Mutating a minibinder against an actinomycete FHA domain-containing protein

The binder covered a largely β-stranded surface of the target, an FHA domain-containing protein from Actinomycetes. One binder strand lay between the target's N-terminal segment and a target strand, hydrogen bonding to both backbones, while a binder helix rested alongside. All structures and binding outcomes here are computed predictions, with no affinity measurements behind them.

Target sequence: MTGIELGGGPITVGRASPEHAPDVELGPDPQRWVGRLHCTLDFADGMWSVTDNASVNGTLLRHGDVTERLQGRKRLQHGDTLLILGDMTAGGEPLYWELTFLDPHTTQPAPFGPPTPVRHTGPALRYDWVAARAYRVENGVETPITGLRPQGHQLLRYMAGRSTGGASVACDHQALITALWGPREEWAPHRSYTRSDLAGVVRAVRRCIEVDPSRPSILETVTGIGYRLNVSGPAT

Starting binder, 81 residues: MARRYVPMLYLFPPDPDPDADRLDVEVRAGDLVARLVRRERRDGRPVAVLETSDGRRLEVPLRPLRRLSVDPVAVYDALRA

Structure prediction before any mutation:
């Protein structure tokens, strides 16, 4: 555990790079789980807040017993913890950087409201950000996804993170290659990653998530562009 | 002059290694500092034992994050008590 005093200005949290050093460095991070400017803490109007800077793996906020994916700018209160994916075990369990915030000027925070149940019709994916687990959703019935390899999990987590309010977005081939293997200048000297490598990962994921992998309806091909993951939206 | 209380961020790495308990642990509340002396079991419960800069000993429950960890919020609140 390392303690850091917070100053008055915006405070960046992330992985160091040759071009940028964040104010709070999370490292070593050789597999690049953490974004270079992953999130920002700022103090304004007598309150601390946190913002995820469109990180690949997202930022979670734990407030009391409730943990949620950070969307937009959120108030940061005494005892809150940020969770940032920093590794995965061989068994697929997520390992988080945990950043616990202490504010001497804040009274005990009020709890978040209760989570709203998620209901969905039709085949889609629901990603549980806290547990780092995926579920197939059919007519309101959830089935756990099993057999995901680590790269397949990374693909689903990335694509689920591109959705906003349950709206699915097509991800182009290059964005997906970069999400799985990093930018080209960071590849091992003898390694090259192509659309064919991406298609292999997509095929393996389809075997785990699709009702019928030969007729994919959850992880769809968008011809000439890339792929789209159909996600379960928030509850009604 | 009295030392100003400042906001803090406490970082816990994603290290699964149970032998990584060699981390220096220090929690500050104003001019008071609590430093971890040892982890032990009290009545079957895992606790952190800390010494404070004002000569107190604190015993706070260890927090089950990924392993038993010192809870900086619990220590800070005990320092202020």
């Amino acid at each position: 555990m390392t303690g850091i005093e917070l100053g008055g200005g915006p405070i960046t949290v992330g992985r160091a790079s040759p071009e940028h050093a964040p104010d709070v460095e999370l490292g070593p991070d050789p597999q690049r789980w953490v974004g270079r400017l992953h999130c920002t803490l700022d103090f304004a109007d007598g309150m601390w807040s946190v913002t995820d800077n469109a990180s690949v793996n997202g930022t979670l906020l734990r407030h009391g017993d409730v943990t949620e994916r950070l969307q937009g700018r959120k108030r940061l209160q005494h005892g809150d913890t940020l969770l940032i994916l920093g590794d995965m075990t061989a068994g697929g369990e997520p390992l988080y950087w945990e950043l616990t915030f202490l504010d001497p000027h804040t009274t005990q925070p009020a709890p978040f409201g209760p989570p709203t149940p998620v209901r969905h019709t039709g085949p889609a994916l629901r990603y549980d950000w806290v547990a780092a687990r995926a579920y197939r959703v059919e007519n309101g019935v959830e089935t756990p996804i099993t057999g995901l390899r680590p790269q397949g999990h990374q693909l689903l987590r990335y694509m689920a993170g591109r959705s906003t309010g349950g709206a699915s977005v097509a991800c182009d081939h290059q964005a997906l290659i970069t999400a799985l293997w990093g930018p080209r200048e960071e590849w091992a000297p003898h390694r090259s990653y192509t659309r064919s490598d991406l298609a292999g990962v997509v095929r393996a994921v389809r075997r785990c998530i699709e009702v019928d992998p030969s007729r994919p309806s959850i992880l769809e091909t968008v011809t000439g562009i890339g792929y789209r993951l159909n996600v379960s939206g928030p509850a009604t | 002059m009295a030392r100003r209380y400042v906001p803090m961020l406490y970082l816990f790495p994603p290290d699964p290694d149970p032998d990584a308990d060699r981390l220096d642990v220090e929690v500050r509340a104003g001019d008071l500092v609590a430093r971890l002396v040892r982890r032990e079991r009290r009545d079957g419960r895992p606790v952190a034992v800390l010494e404070t800069s004002d000569g107190r000993r604190l015993e706070v429950p260890l927090r089950p994050l990924r392993r038993l960890s010192v809870d900086p919020v619990a220590v800070y609140d005990a320092l202020r008590a």

Each mutant was built on the running best and compared with it. Mutations always refer to the binder.

1. Val6Arg/Met8Gln improved the modelled interface. In the loop before the binding strand, Val6 had simply rested against target Glu5, whereas Arg6 formed a salt bridge with it. On the strand, Gln8 gave up methionine's contacts with target Gly3 and Ile4 but still touched Glu5 and hydrogen bonded to the Leu102 backbone. Polar side chains plausibly suited this acidic spot, though neither mutation was tested alone. Both were carried forward.

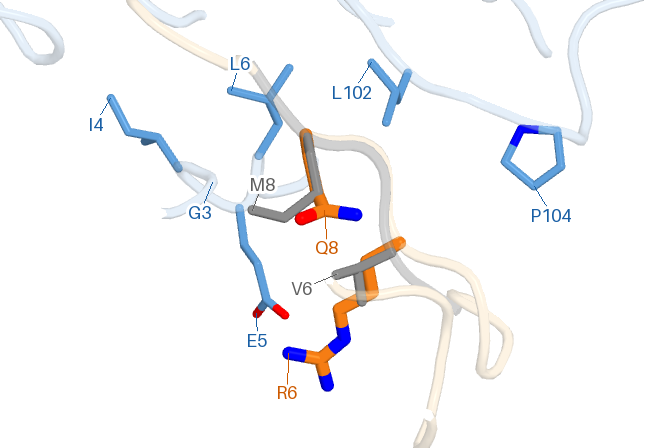
Met8Gln and Val6Arg near target Ile4, Glu5 and Leu102, with old side chains gray, new ones orange and target residues blue. Only one of the repeated predictions is pictured each time, with dashes for its possible hydrogen bonds; the description keeps to bonds found in a majority of the models.

2. With Arg6Val/Gln8Phe, computed binding went down sharply. Val6 lost the salt bridge to target Glu5, and Phe8 added contact with target Ile4, while binder Asp24 and Val25 lost their contacts with target Met1. Since valine was the original residue, suspicion fell on the bulky ring at position 8, which may have disturbed the target's N-terminal segment.

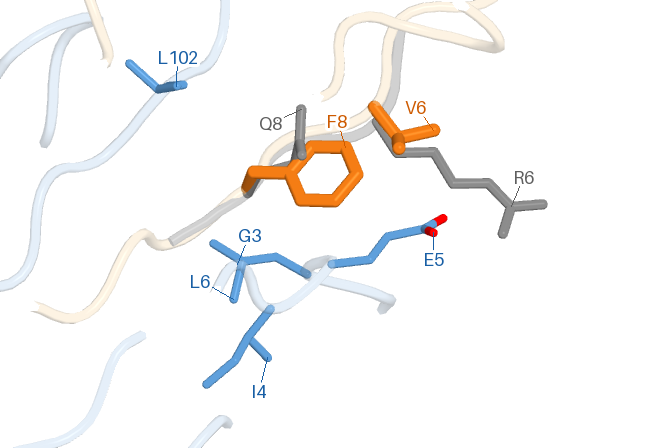
Gln8Phe and Arg6Val beside target Ile4, Glu5 and Leu102.

3. The predicted effect of Pro7Lys/Leu9Lys/Glu26Gly was strongly negative, and the mutant could not be placed reliably on the target. Pro7 had nestled against target Leu6, Trp48 and Phe101, and Leu9 against Leu6, Leu41, Leu99 and Phe101. Burying lysines in that hydrophobic patch would be costly. Glycine may also have loosened the binder's second strand, where Glu26 had bonded to the backbone of target Met1.

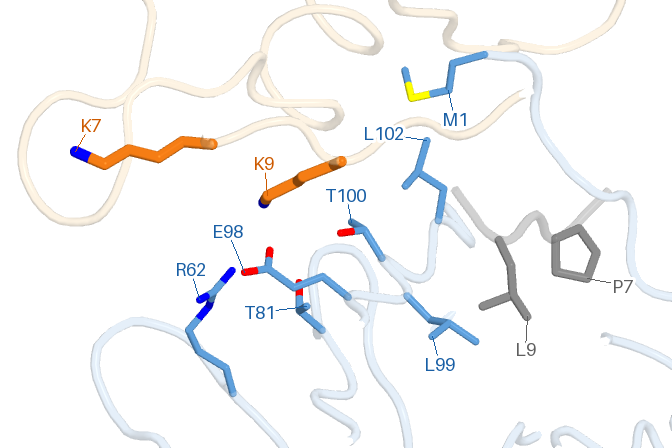
Leu9Lys and Pro7Lys overlaid on the earlier design's pose, with target Leu99, Thr100 and Leu102.

4. Pro7Thr/Leu9Met/Pro14Leu weakened the modelled interaction. Thr7 and Met9 still occupied the hydrophobic patch, and Leu14, in the loop after the strand, kept proline's contacts with target Gly86, Leu95, Tyr96 and Trp97. However, Thr7 no longer reached target Asp103, and binder Pro13 left target Trp97. Replacing the prolines may have made both ends of the strand too flexible.

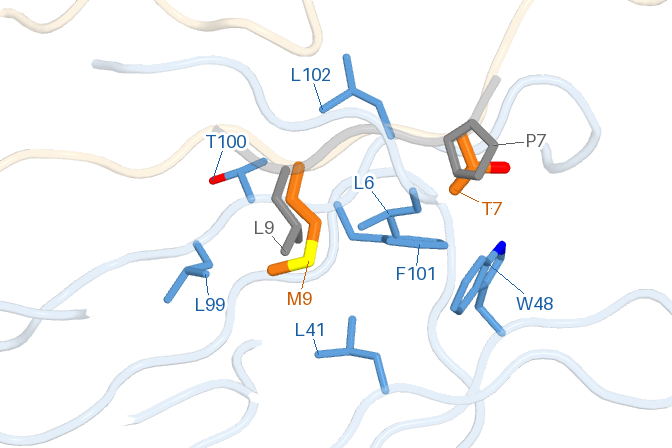
Leu9Met and Pro7Thr among target Leu6, Leu41, Trp48 and Phe101.

5. The modelled interface deteriorated with Tyr5Pro/Val70Ile. Proline touched target Pro104 just as tyrosine had, and loop position 70 had no lasting contact with the target in either form. The contacts did not explain the decline.

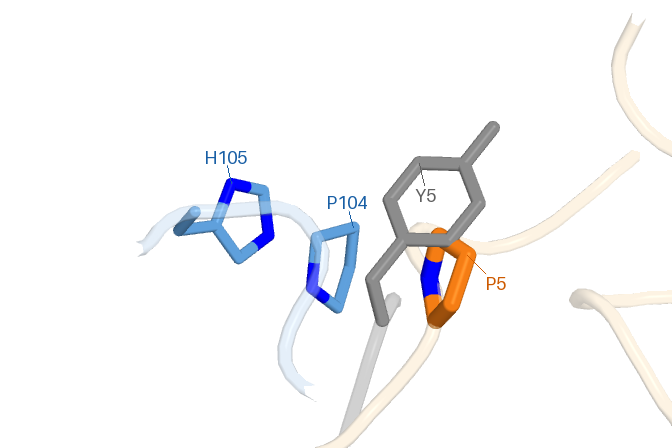
Tyr5Pro next to target Pro104 and His105.

6. Tyr5Leu/Leu68Ser was predicted to boost binding. Leu5 retained the nonpolar contact with target Pro104, while loop residue 68 made no consistent target contact before or after. Binder Val73 gained contact with target Leu102, but binder Tyr76 left target Pro104 and Arg6 lost its salt bridge. The source of the gain was unclear, although that bridge was apparently dispensable. This mutant became the running best.

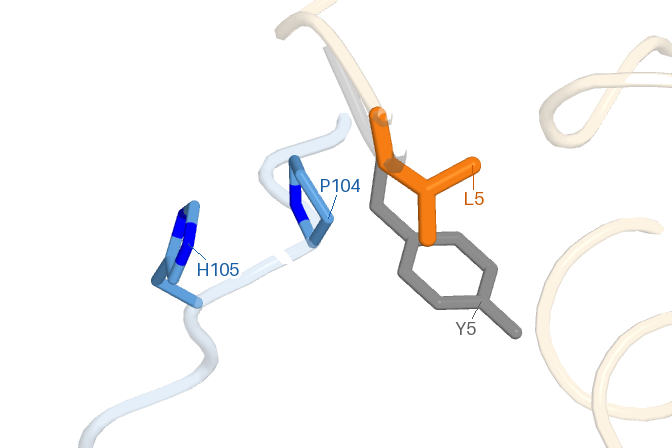
Tyr5Leu next to target Pro104 and His105.

7. Computed binding went down with Tyr10Phe/Tyr76His. On the binding strand, Phe10 preserved tyrosine's contacts with target Met1, Thr2, Gly3 and Leu102 and its backbone bond to Thr100. On the helix, His76 still met target His78 and Leu102 and also reached Pro104. These contacts did not account for the loss, though a missing hydroxyl or the smaller, more polar ring at position 76 might have mattered.

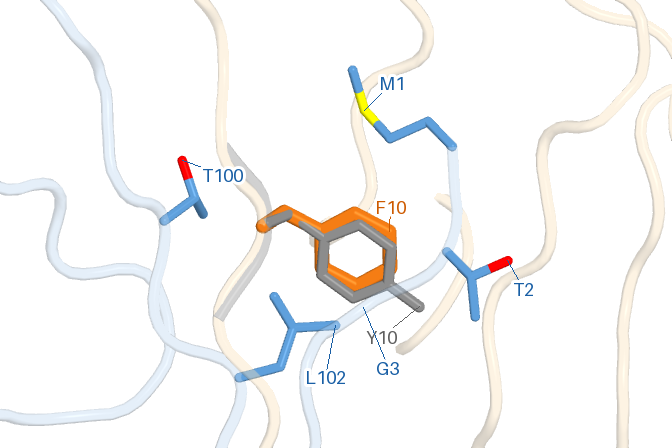
Tyr10Phe with target Met1, Thr2, Gly3, Thr100 and Leu102.

8. Arg6Val/Pro16Tyr/Val73Ala strengthened the modelled interaction. Arg6 had by now been only grazing the target, and valine restored packing against target Glu5. Loop position 16 had no persistent target contact as either residue. On the helix, Val73 had leaned on target Gly79 and Leu102, which Ala73 merely brushed. A smaller side chain may have let the helix settle more comfortably, but the contributions could not be separated. All three mutations entered the running best.

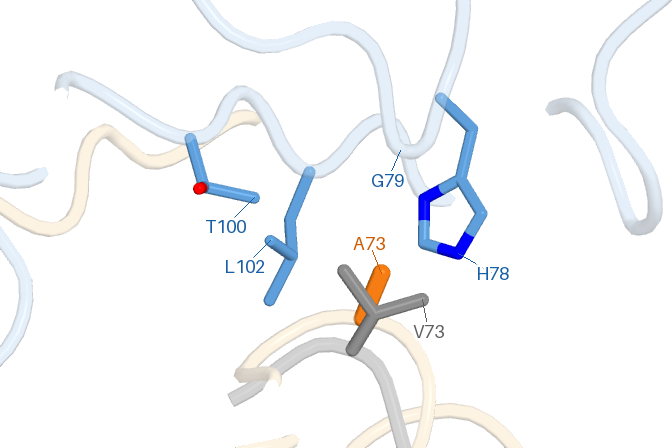
Val73Ala facing target His78, Gly79, Thr100 and Leu102.

9. Phe12Tyr/Arg28Pro was predicted to diminish binding greatly. Tyr12 kept phenylalanine's contact with target Met1 and its backbone bond to Glu98. Arg28, in the binder's second strand, had only skimmed target Glu5, but proline lacks the backbone NH used in strand pairing. Distortion there would fit the loss of the bond between nearby binder Glu26 and target Met1. Binder Gln8 and Leu11 also lost contacts, and a cost from the new hydroxyl could not be excluded.

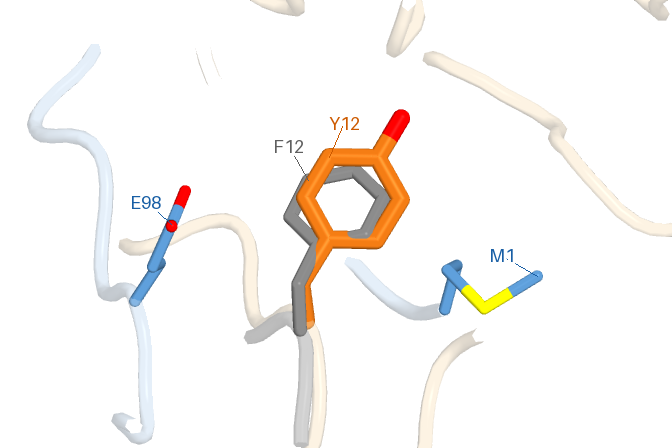
Phe12Tyr near target Met1 and Glu98, with the old binder overlaid on the new pose.

10. Ala73Val/Tyr76Phe had a negative predicted effect. Val73 pressed against target His78 and Gly79, where alanine had barely reached, and Phe76 added target Pro104 to tyrosine's contacts with His78 and Leu102. Extra packing thus brought no benefit. Crowding at position 73 or removal of the hydroxyl at 76 could have been responsible.

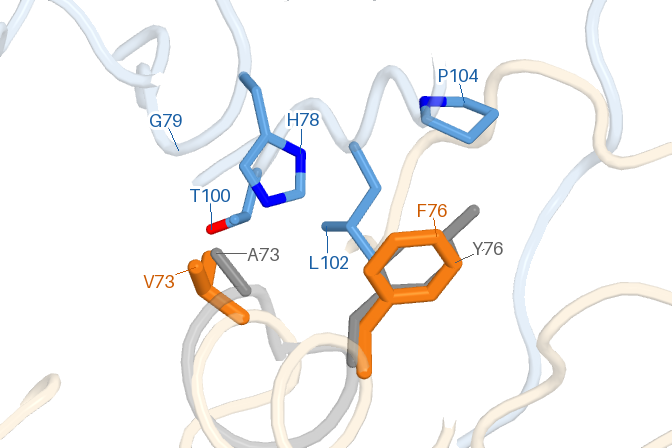
Tyr76Phe and Ala73Val with target His78, Gly79, Leu102 and Pro104.

11. Arg67Asn/Arg80Lys left computed binding essentially unchanged. Loop residue Arg67 had lain against target Leu95, whereas Asn67 hydrogen bonded to the Tyr96 backbone and touched Glu98. On the helix, Lys80 lost arginine's hydrogen bond to the backbone of target Pro104. These changes may have cancelled out, or both sites may have mattered little. The running best kept its arginines.

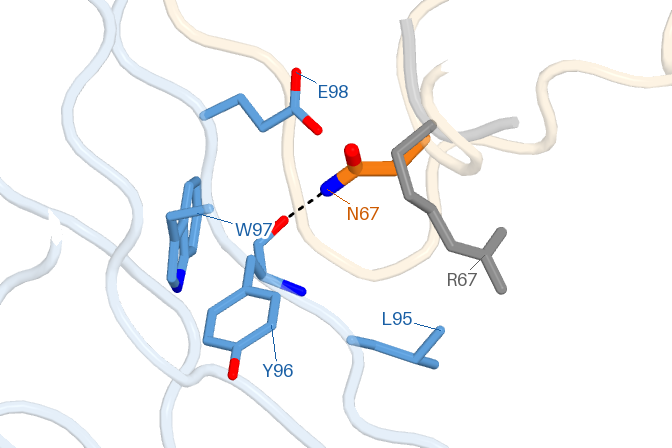
Arg67Asn alongside target Leu95, Tyr96, Trp97 and Glu98.

12. The modelled interface deteriorated severely with Tyr10Glu/Pro14His, and no dependable binding arrangement emerged. Tyr10 had covered target Thr2, Gly3 and Leu102, and Pro14 had fitted against the Leu95 to Trp97 stretch. A carboxylate would be a poor substitute for the aromatic surface, and histidine lacks proline's compact rigidity, so either could have undermined the fit.

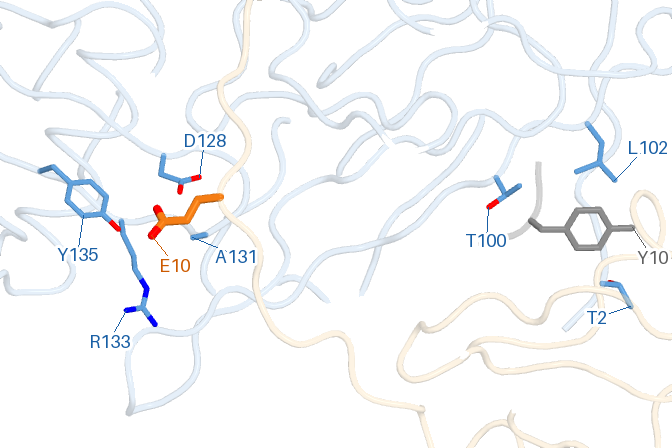
Tyr10Glu overlaid on the earlier design's pose, with target Thr2, Thr100 and Leu102.

13. With Leu9His/Leu65Asp, the modelled interaction became much weaker, and the binder's placement was uncertain. Loop residue Leu65 had scarcely touched target Arg62, whereas Leu9 had sat deep among target Leu6, Leu41, Leu99 and Phe101. As with lysine earlier, a polar side chain in that patch was the likelier cause, though aspartate could have destabilized the binder itself.

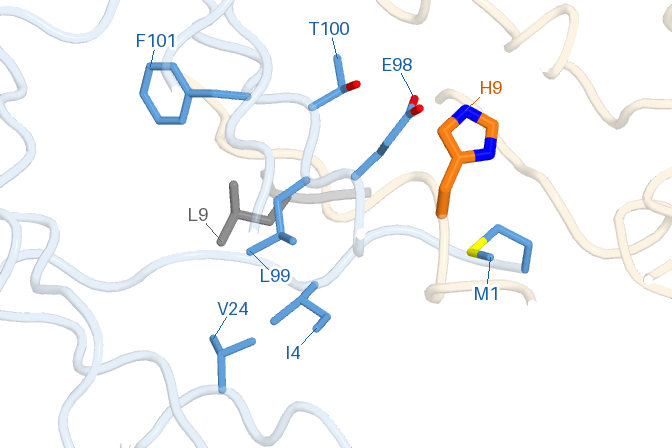
Leu9His overlaid on the earlier design's pose, with target Ile4, Leu99 and Phe101.

14. Computed binding fell steeply for Pro13Val/Asp24His, which yielded no trustworthy model of the complex. Pro13 had rested on target Trp97, and loop residue Asp24 had bonded to the backbone of target Met1. Valine may have lost a favorable proline–aromatic pairing. Histidine could in principle make the same backbone bond, so any harm from it may have come through the loop's shape.

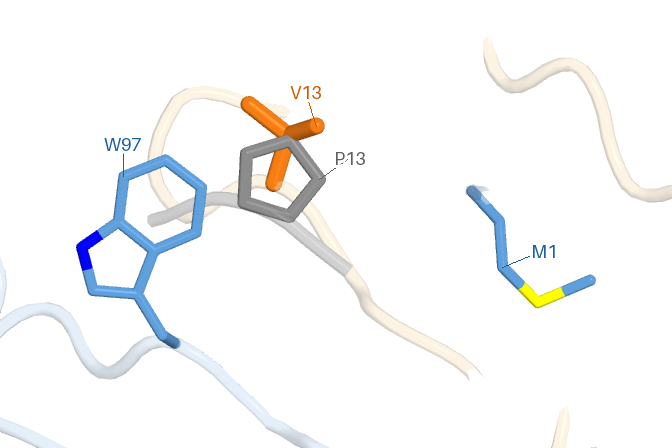
Pro13Val with target Trp97 and Met1.

15. Asp24Phe/Pro72Phe/Tyr76Arg had a large negative predicted effect, again without a well-defined placement. Besides altering the loop that held target Met1, it replaced helix residues Pro72, which had touched target Thr100, and Tyr76, which had met His78 and Leu102. Phenylalanine may have been too large at position 72, and arginine poorly suited to covering a leucine, but no single cause could be assigned.

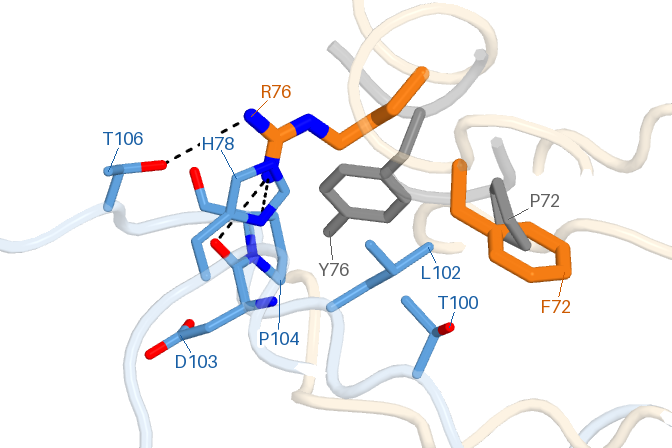
Tyr76Arg and Pro72Phe opposite target His78, Thr100 and Leu102.

The best design overall was mutant 8, whose predicted binding was far better than that of the start, with a confidently modelled interface. Its net mutations were Tyr5Leu/Met8Gln/Pro16Tyr/Leu68Ser/Val73Ala, position 6 having returned to valine.

Final binder: MARRLVPQLYLFPPDYDPDADRLDVEVRAGDLVARLVRRERRDGRPVAVLETSDGRRLEVPLRPLRRSSVDPAAVYDALRA

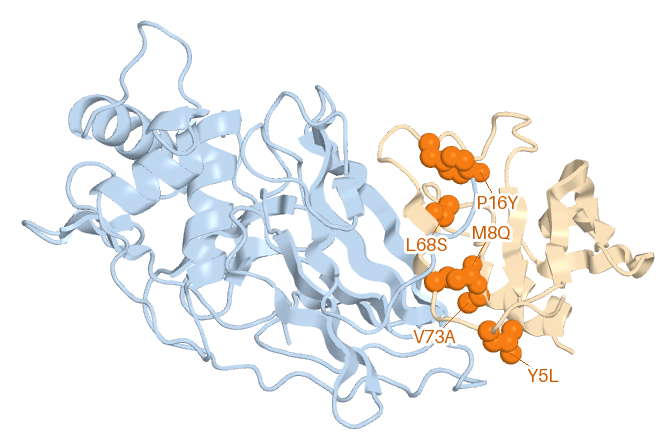
The whole final complex, with the target pale blue, the binder pale orange and side chains that differ from the start as orange spheres.

For this target, the predictions favor a binder strand that pairs with the backbone at target Ile4, Glu98, Thr100 and Leu102. Binder Pro7, Leu9 and Leu11 supply nonpolar side chains for the hydrophobic surface around target Leu99 and Phe101. Tyr10 and Phe12 provide aromatic cover for the target's N-terminal segment, and Pro13 and Pro14 fit against target Trp97. Binder Asp24 and Glu26 hold the backbone of target Met1. Around this core, the favored combination has leucine at binder position 5, glutamine at 8, small residues at 72 and 73, and tyrosine at 76. Arginine at position 6 appears unnecessary.

The predictions argue against charged or polar residues at binder position 9, charge at 7 or 10, bulky rings at 8 or 72, proline in the second strand, and replacing Asp24 or the prolines flanking the binding strand. Because every mutant combined mutations, these preferences for individual positions remain inferences.